A phenylalanine at the end of a strand was the landmark of this site on 3-hydroxyacyl-[acyl-carrier-protein] dehydratase from Aureispira, which also took in two loops and a helix. The binder was a nanobody, numbered here sequentially rather than by an antibody scheme. Every structure and effect on binding came from prediction, and none was measured.

Target sequence: MLQGDFFSLTQQNITENTIDSQISLMVDHSIYQGHFPQQPVVPGVCMMQILAELTTEALGKKVRLKKAQQVKFLIPIVPQKNPDLQVKIKYATNDNGTLKITGSIHSEELTFFKFKGTLA

Starting nanobody: EVQLVESGGGLVRAGGSLRLSCAASLRNESDIIQAMGWFRQDPGKEREFVAAIFWGSGYTSYPDSVKGRFTISKDNARNAVYLQMNNLKPEDTAVYYCAVEVVDLVPLKPSVYWGQGTQVTVSS

That phenylalanine, target F73, initially met CDR1 and CDR2. CDR3 lay along the target helix around V45 and M48 and, with the framework, reached the loop carrying target F36. The starting nanobody was the first baseline.

I32->L/G37->D, both in CDR1, was disfavored by the calculation. Binder I32 had touched target V71 and F73, whereas leucine kept only V71. The aspartate settled against target F36, and CDR2 lost its backbone hydrogen bond to target F73, though others formed. Weaker engagement of F73 or a charge beside an aromatic ring could have been responsible.

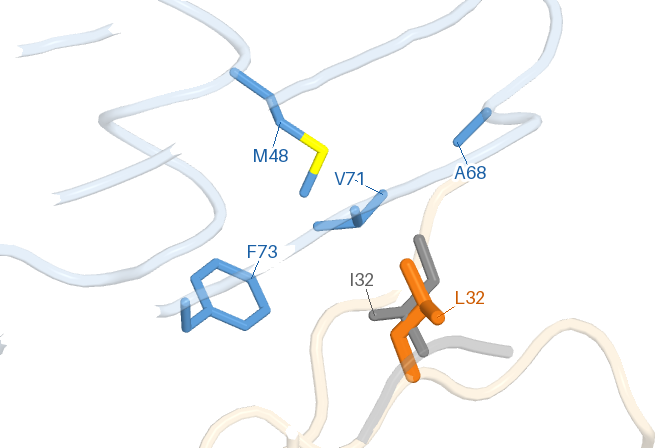
I32->L near target V71 and F73, with the old side chain gray, the new one orange and the target blue. Throughout, dashed lines are the polar contacts of just the one model drawn; the text goes by what most predictions agree on, which may be fewer bonds.

With F54->W/P110->D, predicted affinity increased, and this mutant became the baseline. In CDR2, tryptophan kept target P37 and P76 but released V41, while binder G56 and S57 hydrogen-bonded to the backbone of target F73 and L74. In CDR3, aspartate added a hydrogen bond to the backbone of target V45. A carboxylate suits the free amides at the start of a helix, although either mutation could have supplied the gain.

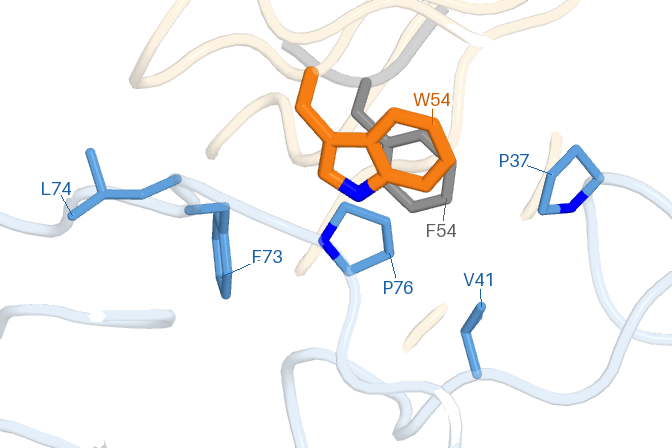
F54->W beside target P37, V41, F73, L74 and P76.

I32->H/Y59->H left the modelled interface about as good as before and was not kept. Histidine lost target F73 at binder position 32, and target I75 at position 59 in CDR2, retaining V71 and P76 respectively. Binder V103 regained target M48, perhaps compensating.

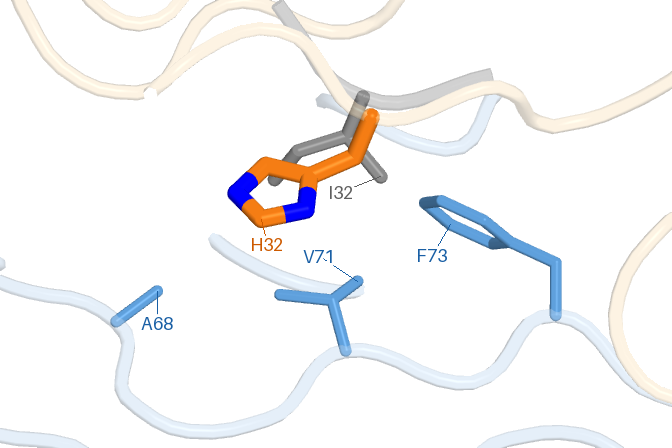
I32->H beside target A68, V71 and F73.

The calculation was essentially indifferent to L108->F in CDR3, so leucine stayed. Both residues lay against target V45 and M48, and the ring exchanged Q49 for L65. This greasy patch apparently had room for either.

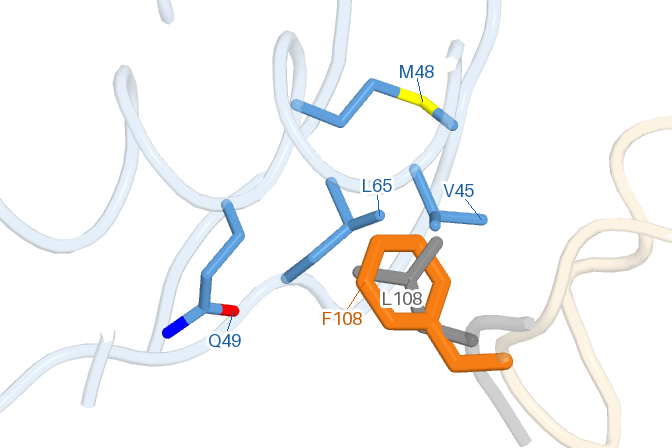
L108->F among target V45, M48, Q49 and L65.

Predicted affinity decreased with Q34->N/A52->S. The shorter amide in CDR1 still touched target F73 but lost glutamine's hydrogen bond to the target G44 backbone, and the bond from binder D110 to target V45 also disappeared. Serine in CDR2 merely rested against target P37. Position 34 may have needed more reach.

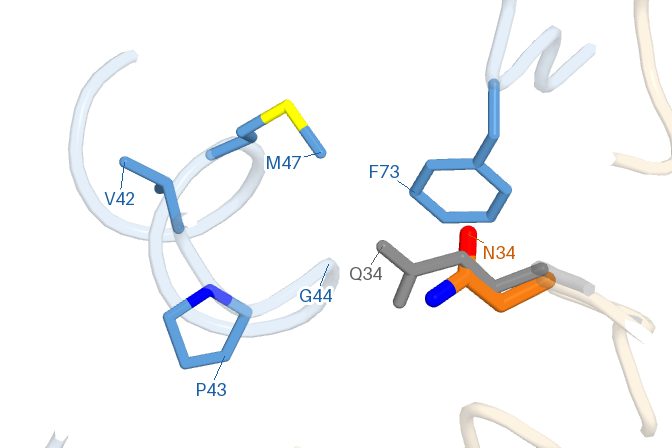
Q34->N near target V42, P43, G44, M47 and F73.

S57->T/D110->Y was strongly disfavored by the calculation. Binder S57 and D110 had hydrogen-bonded to the backbone of target L74 and V45, respectively. The mutant could not be placed reliably, so its contacts offered no explanation, though tyrosine would have removed the carboxylate from the helix.

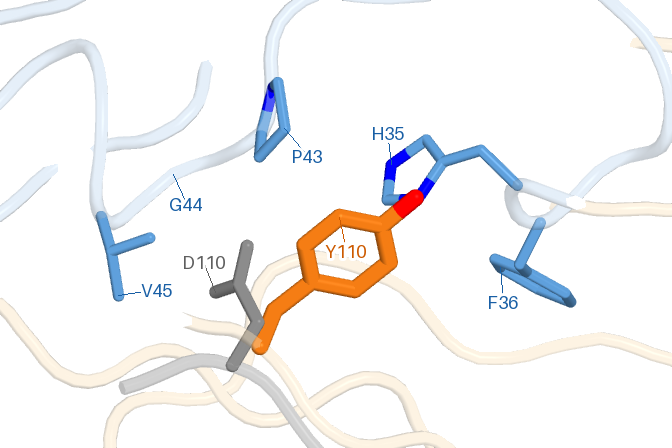
D110->Y, laid onto the baseline's pose, near target H35, P43, G44 and V45.

The modelled interface deteriorated with L105->M/D110->F, both in CDR3. Methionine added target L65 to leucine's contacts with M48 and A68. Phenylalanine covered target H35, P43 and V45 but could not replace aspartate's hydrogen bond. The extra packing may not have repaid that loss.

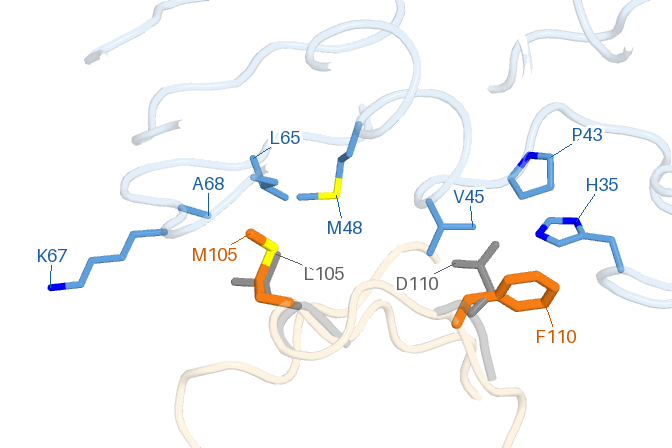
L105->M/D110->F with target H35, P43, V45, M48, L65 and A68.

E101->L in CDR3 was favored by the calculation and joined the baseline. Glutamate had lain against target F36, whereas leucine touched both H35 and F36. Binder Q34 also gained a hydrogen bond to the target V42 backbone. A hydrocarbon probably suited these rings better than a charge that would be costly to shield from water.

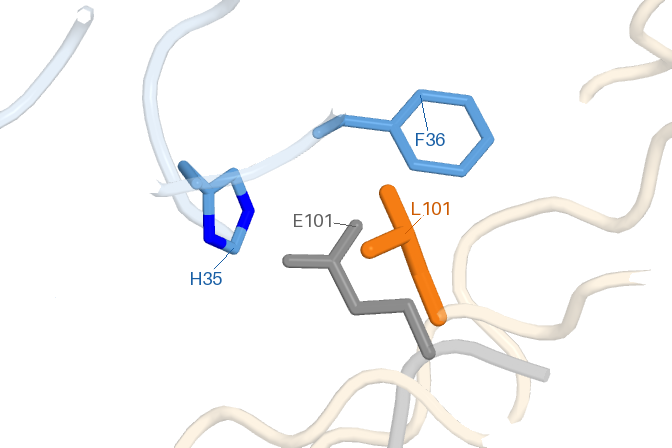
E101->L beside target H35 and F36.

Q34->W/W54->M brought a large decrease in predicted affinity. Tryptophan at 34 touched target H35, P43, G44 and F73 but gave up glutamine's backbone hydrogen bonds. Methionine at 54 kept target P76 and traded V41 for F73. Binder I32 lost target F73, and binder D110 lost a bond to target G44, suggesting that the bulky ring had displaced its neighbors.

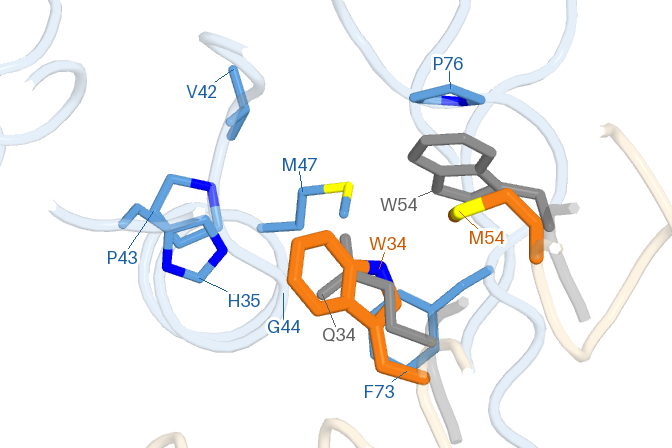
Q34->W/W54->M with target H35, V42, P43, G44, F73 and P76.

For W54->R/K109->E, the modelled interface deteriorated sharply. Arginine kept target P76 but lost V41, while position 109 in CDR3 only grazed target V45 with either charge. Binder Q34 and D110 lost hydrogen bonds to target V42 and G44, respectively. Putting a charge on the nonpolar patch at 54 seemed the likelier cause, though it was not tested alone.

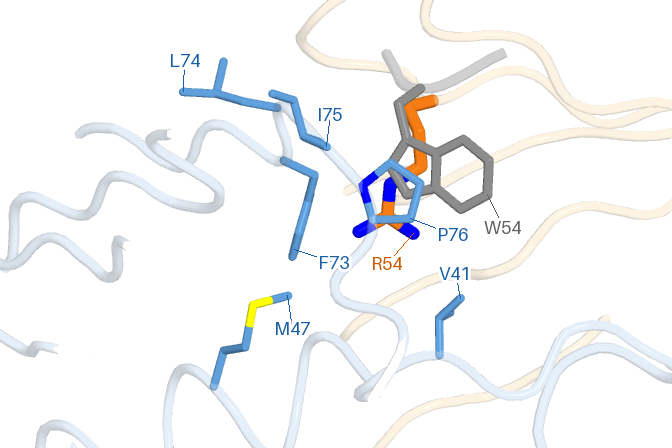
W54->R near target V41, F73, L74 and P76.

The calculation weighed heavily against G56->S/Y59->R in CDR2. Glycine's backbone-to-backbone hydrogen bond with target F73 gave way to one from the serine side chain. Arginine touched target I75 and P76, as tyrosine had. Such modest contact changes did not explain so large a loss, though the loop may have needed glycine's flexibility.

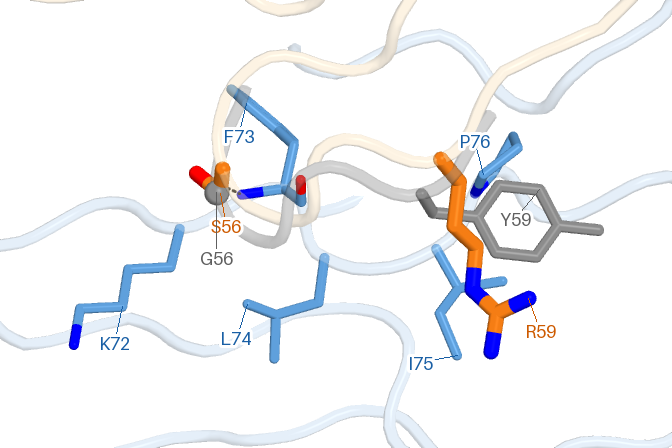
G56->S/Y59->R along target F73, L74, I75 and P76.

Q34->M/L108->F increased predicted affinity, and both mutations entered the baseline. Methionine surrendered the hydrogen bonds to target V42 and G44 and lay against G44 and F73. Phenylalanine kept leucine's partners, target V45, M48 and L65. Since L108->F alone had been neutral, methionine was the likelier contributor, although that test used an earlier baseline. A long, flexible side chain evidently could serve here without hydrogen bonds.

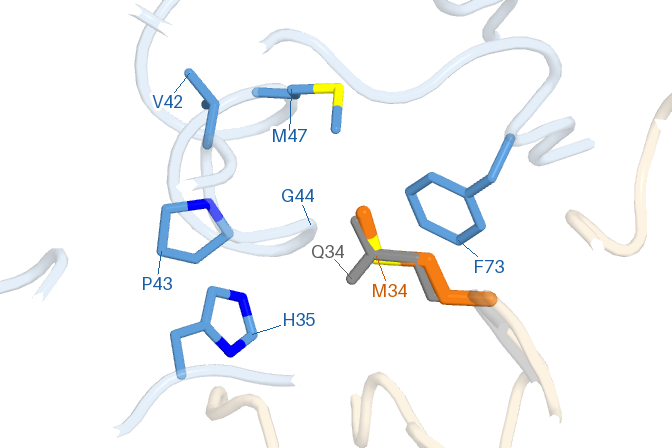
Q34->M near target V42, P43, G44, M47 and F73.

S57->L was disfavored by the calculation. Leucine added a contact with target I75, but serine's side-chain hydrogen bond to target L74 was replaced by one between backbones. Binder W54 moved off target F73 and onto V41, so the larger residue may have shifted CDR2 unhelpfully.

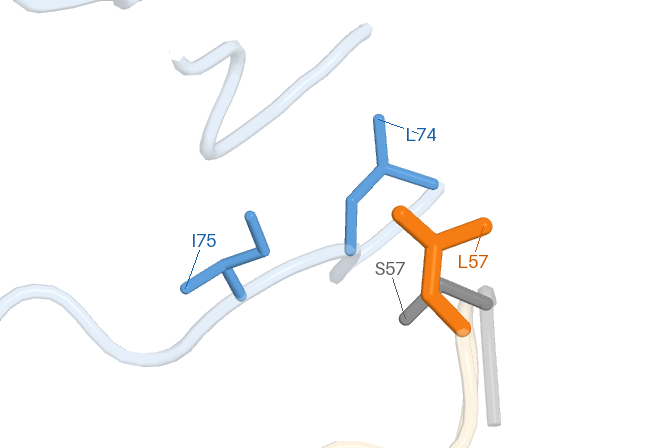
S57->L beside target L74 and I75.

Predicted affinity decreased steeply with D110->F. In this baseline, aspartate hydrogen-bonded to target H35 and to the backbone of G44 and V45, which a phenyl ring cannot do. No dependable pose emerged. This single mutation supported the idea that losing aspartate had also hurt the earlier double mutants at 110.

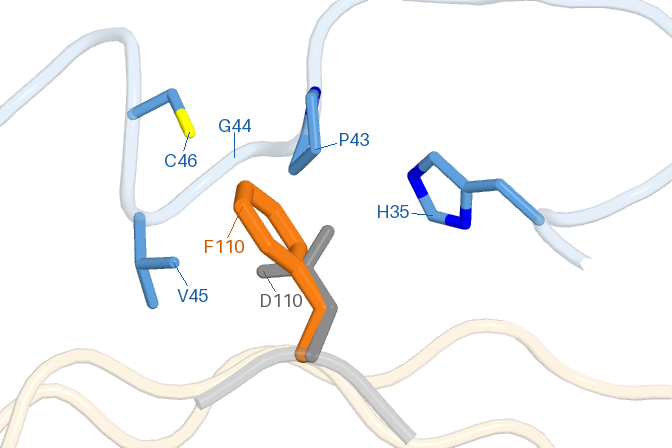
D110->F, laid onto the baseline's pose, near target H35, P43, G44 and V45.

A35->G in CDR1 made the modelled interface deteriorate. Alanine had only brushed target F36, and glycine made no lasting contact. That small difference hardly explained the result, and glycine may instead have loosened the binder's backbone.

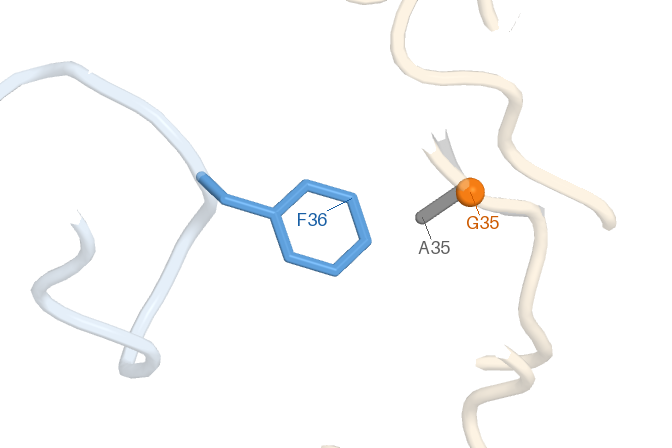
A35->G near target F36.

With F108->I, predicted affinity decreased. Isoleucine held target V45 and L65 but lost M48, while binder I32 and M34 lost target V71 and G44, respectively. Leucine and phenylalanine had both reached M48, so isoleucine's branching close to the backbone probably fitted less well.

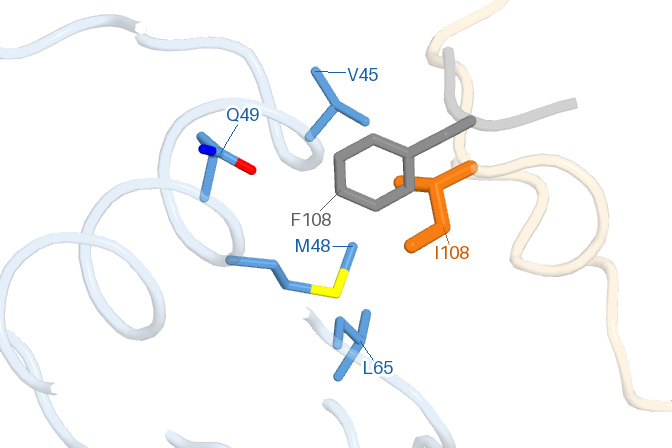
F108->I among target V45, M48, Q49 and L65.

The best design carried Q34->M/F54->W/E101->L/L108->F/P110->D. Its interface was confidently modelled, and the calculation favored it by a wide margin over the start.

Final nanobody: EVQLVESGGGLVRAGGSLRLSCAASLRNESDIIMAMGWFRQDPGKEREFVAAIWWGSGYTSYPDSVKGRFTISKDNARNAVYLQMNNLKPEDTAVYYCAVLVVDLVPFKDSVYWGQGTQVTVSS

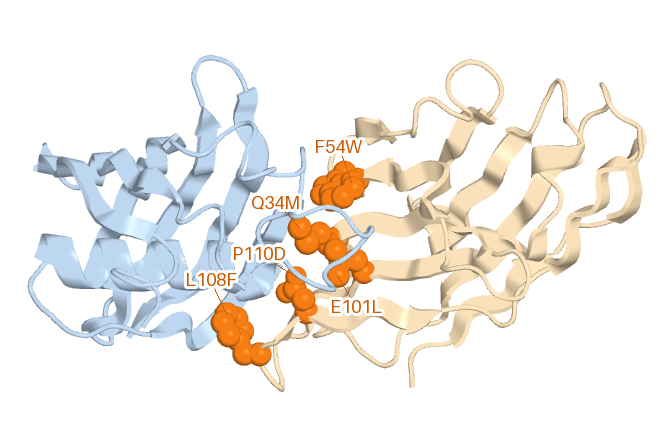
The final complex, with the target pale blue, the binder pale orange and side chains that differ from the start as orange spheres.

Overall, the predictions favored nonpolar packing around a few polar anchors. The clearest anchor was binder D110, bonded to target H35 and the helix backbone at G44 and V45. Binder G56 and S57 held the backbone of target F73 and L74, and mutants that enlarged either were disfavored. For packing, the favored binder residues were leucine at 101 against target H35 and F36, and leucine or phenylalanine at 108 against target V45, M48 and L65. With less certainty, since they arrived in pairs with other mutations, the predictions also favored methionine at 34 against target G44 and F73, and tryptophan at 54 over target F73, L74 and P76. They argued against aromatic rings at 110, glutamate at 101, isoleucine at 108 and glycine at 35 and, more tentatively, against asparagine or tryptophan at 34 and arginine at 54.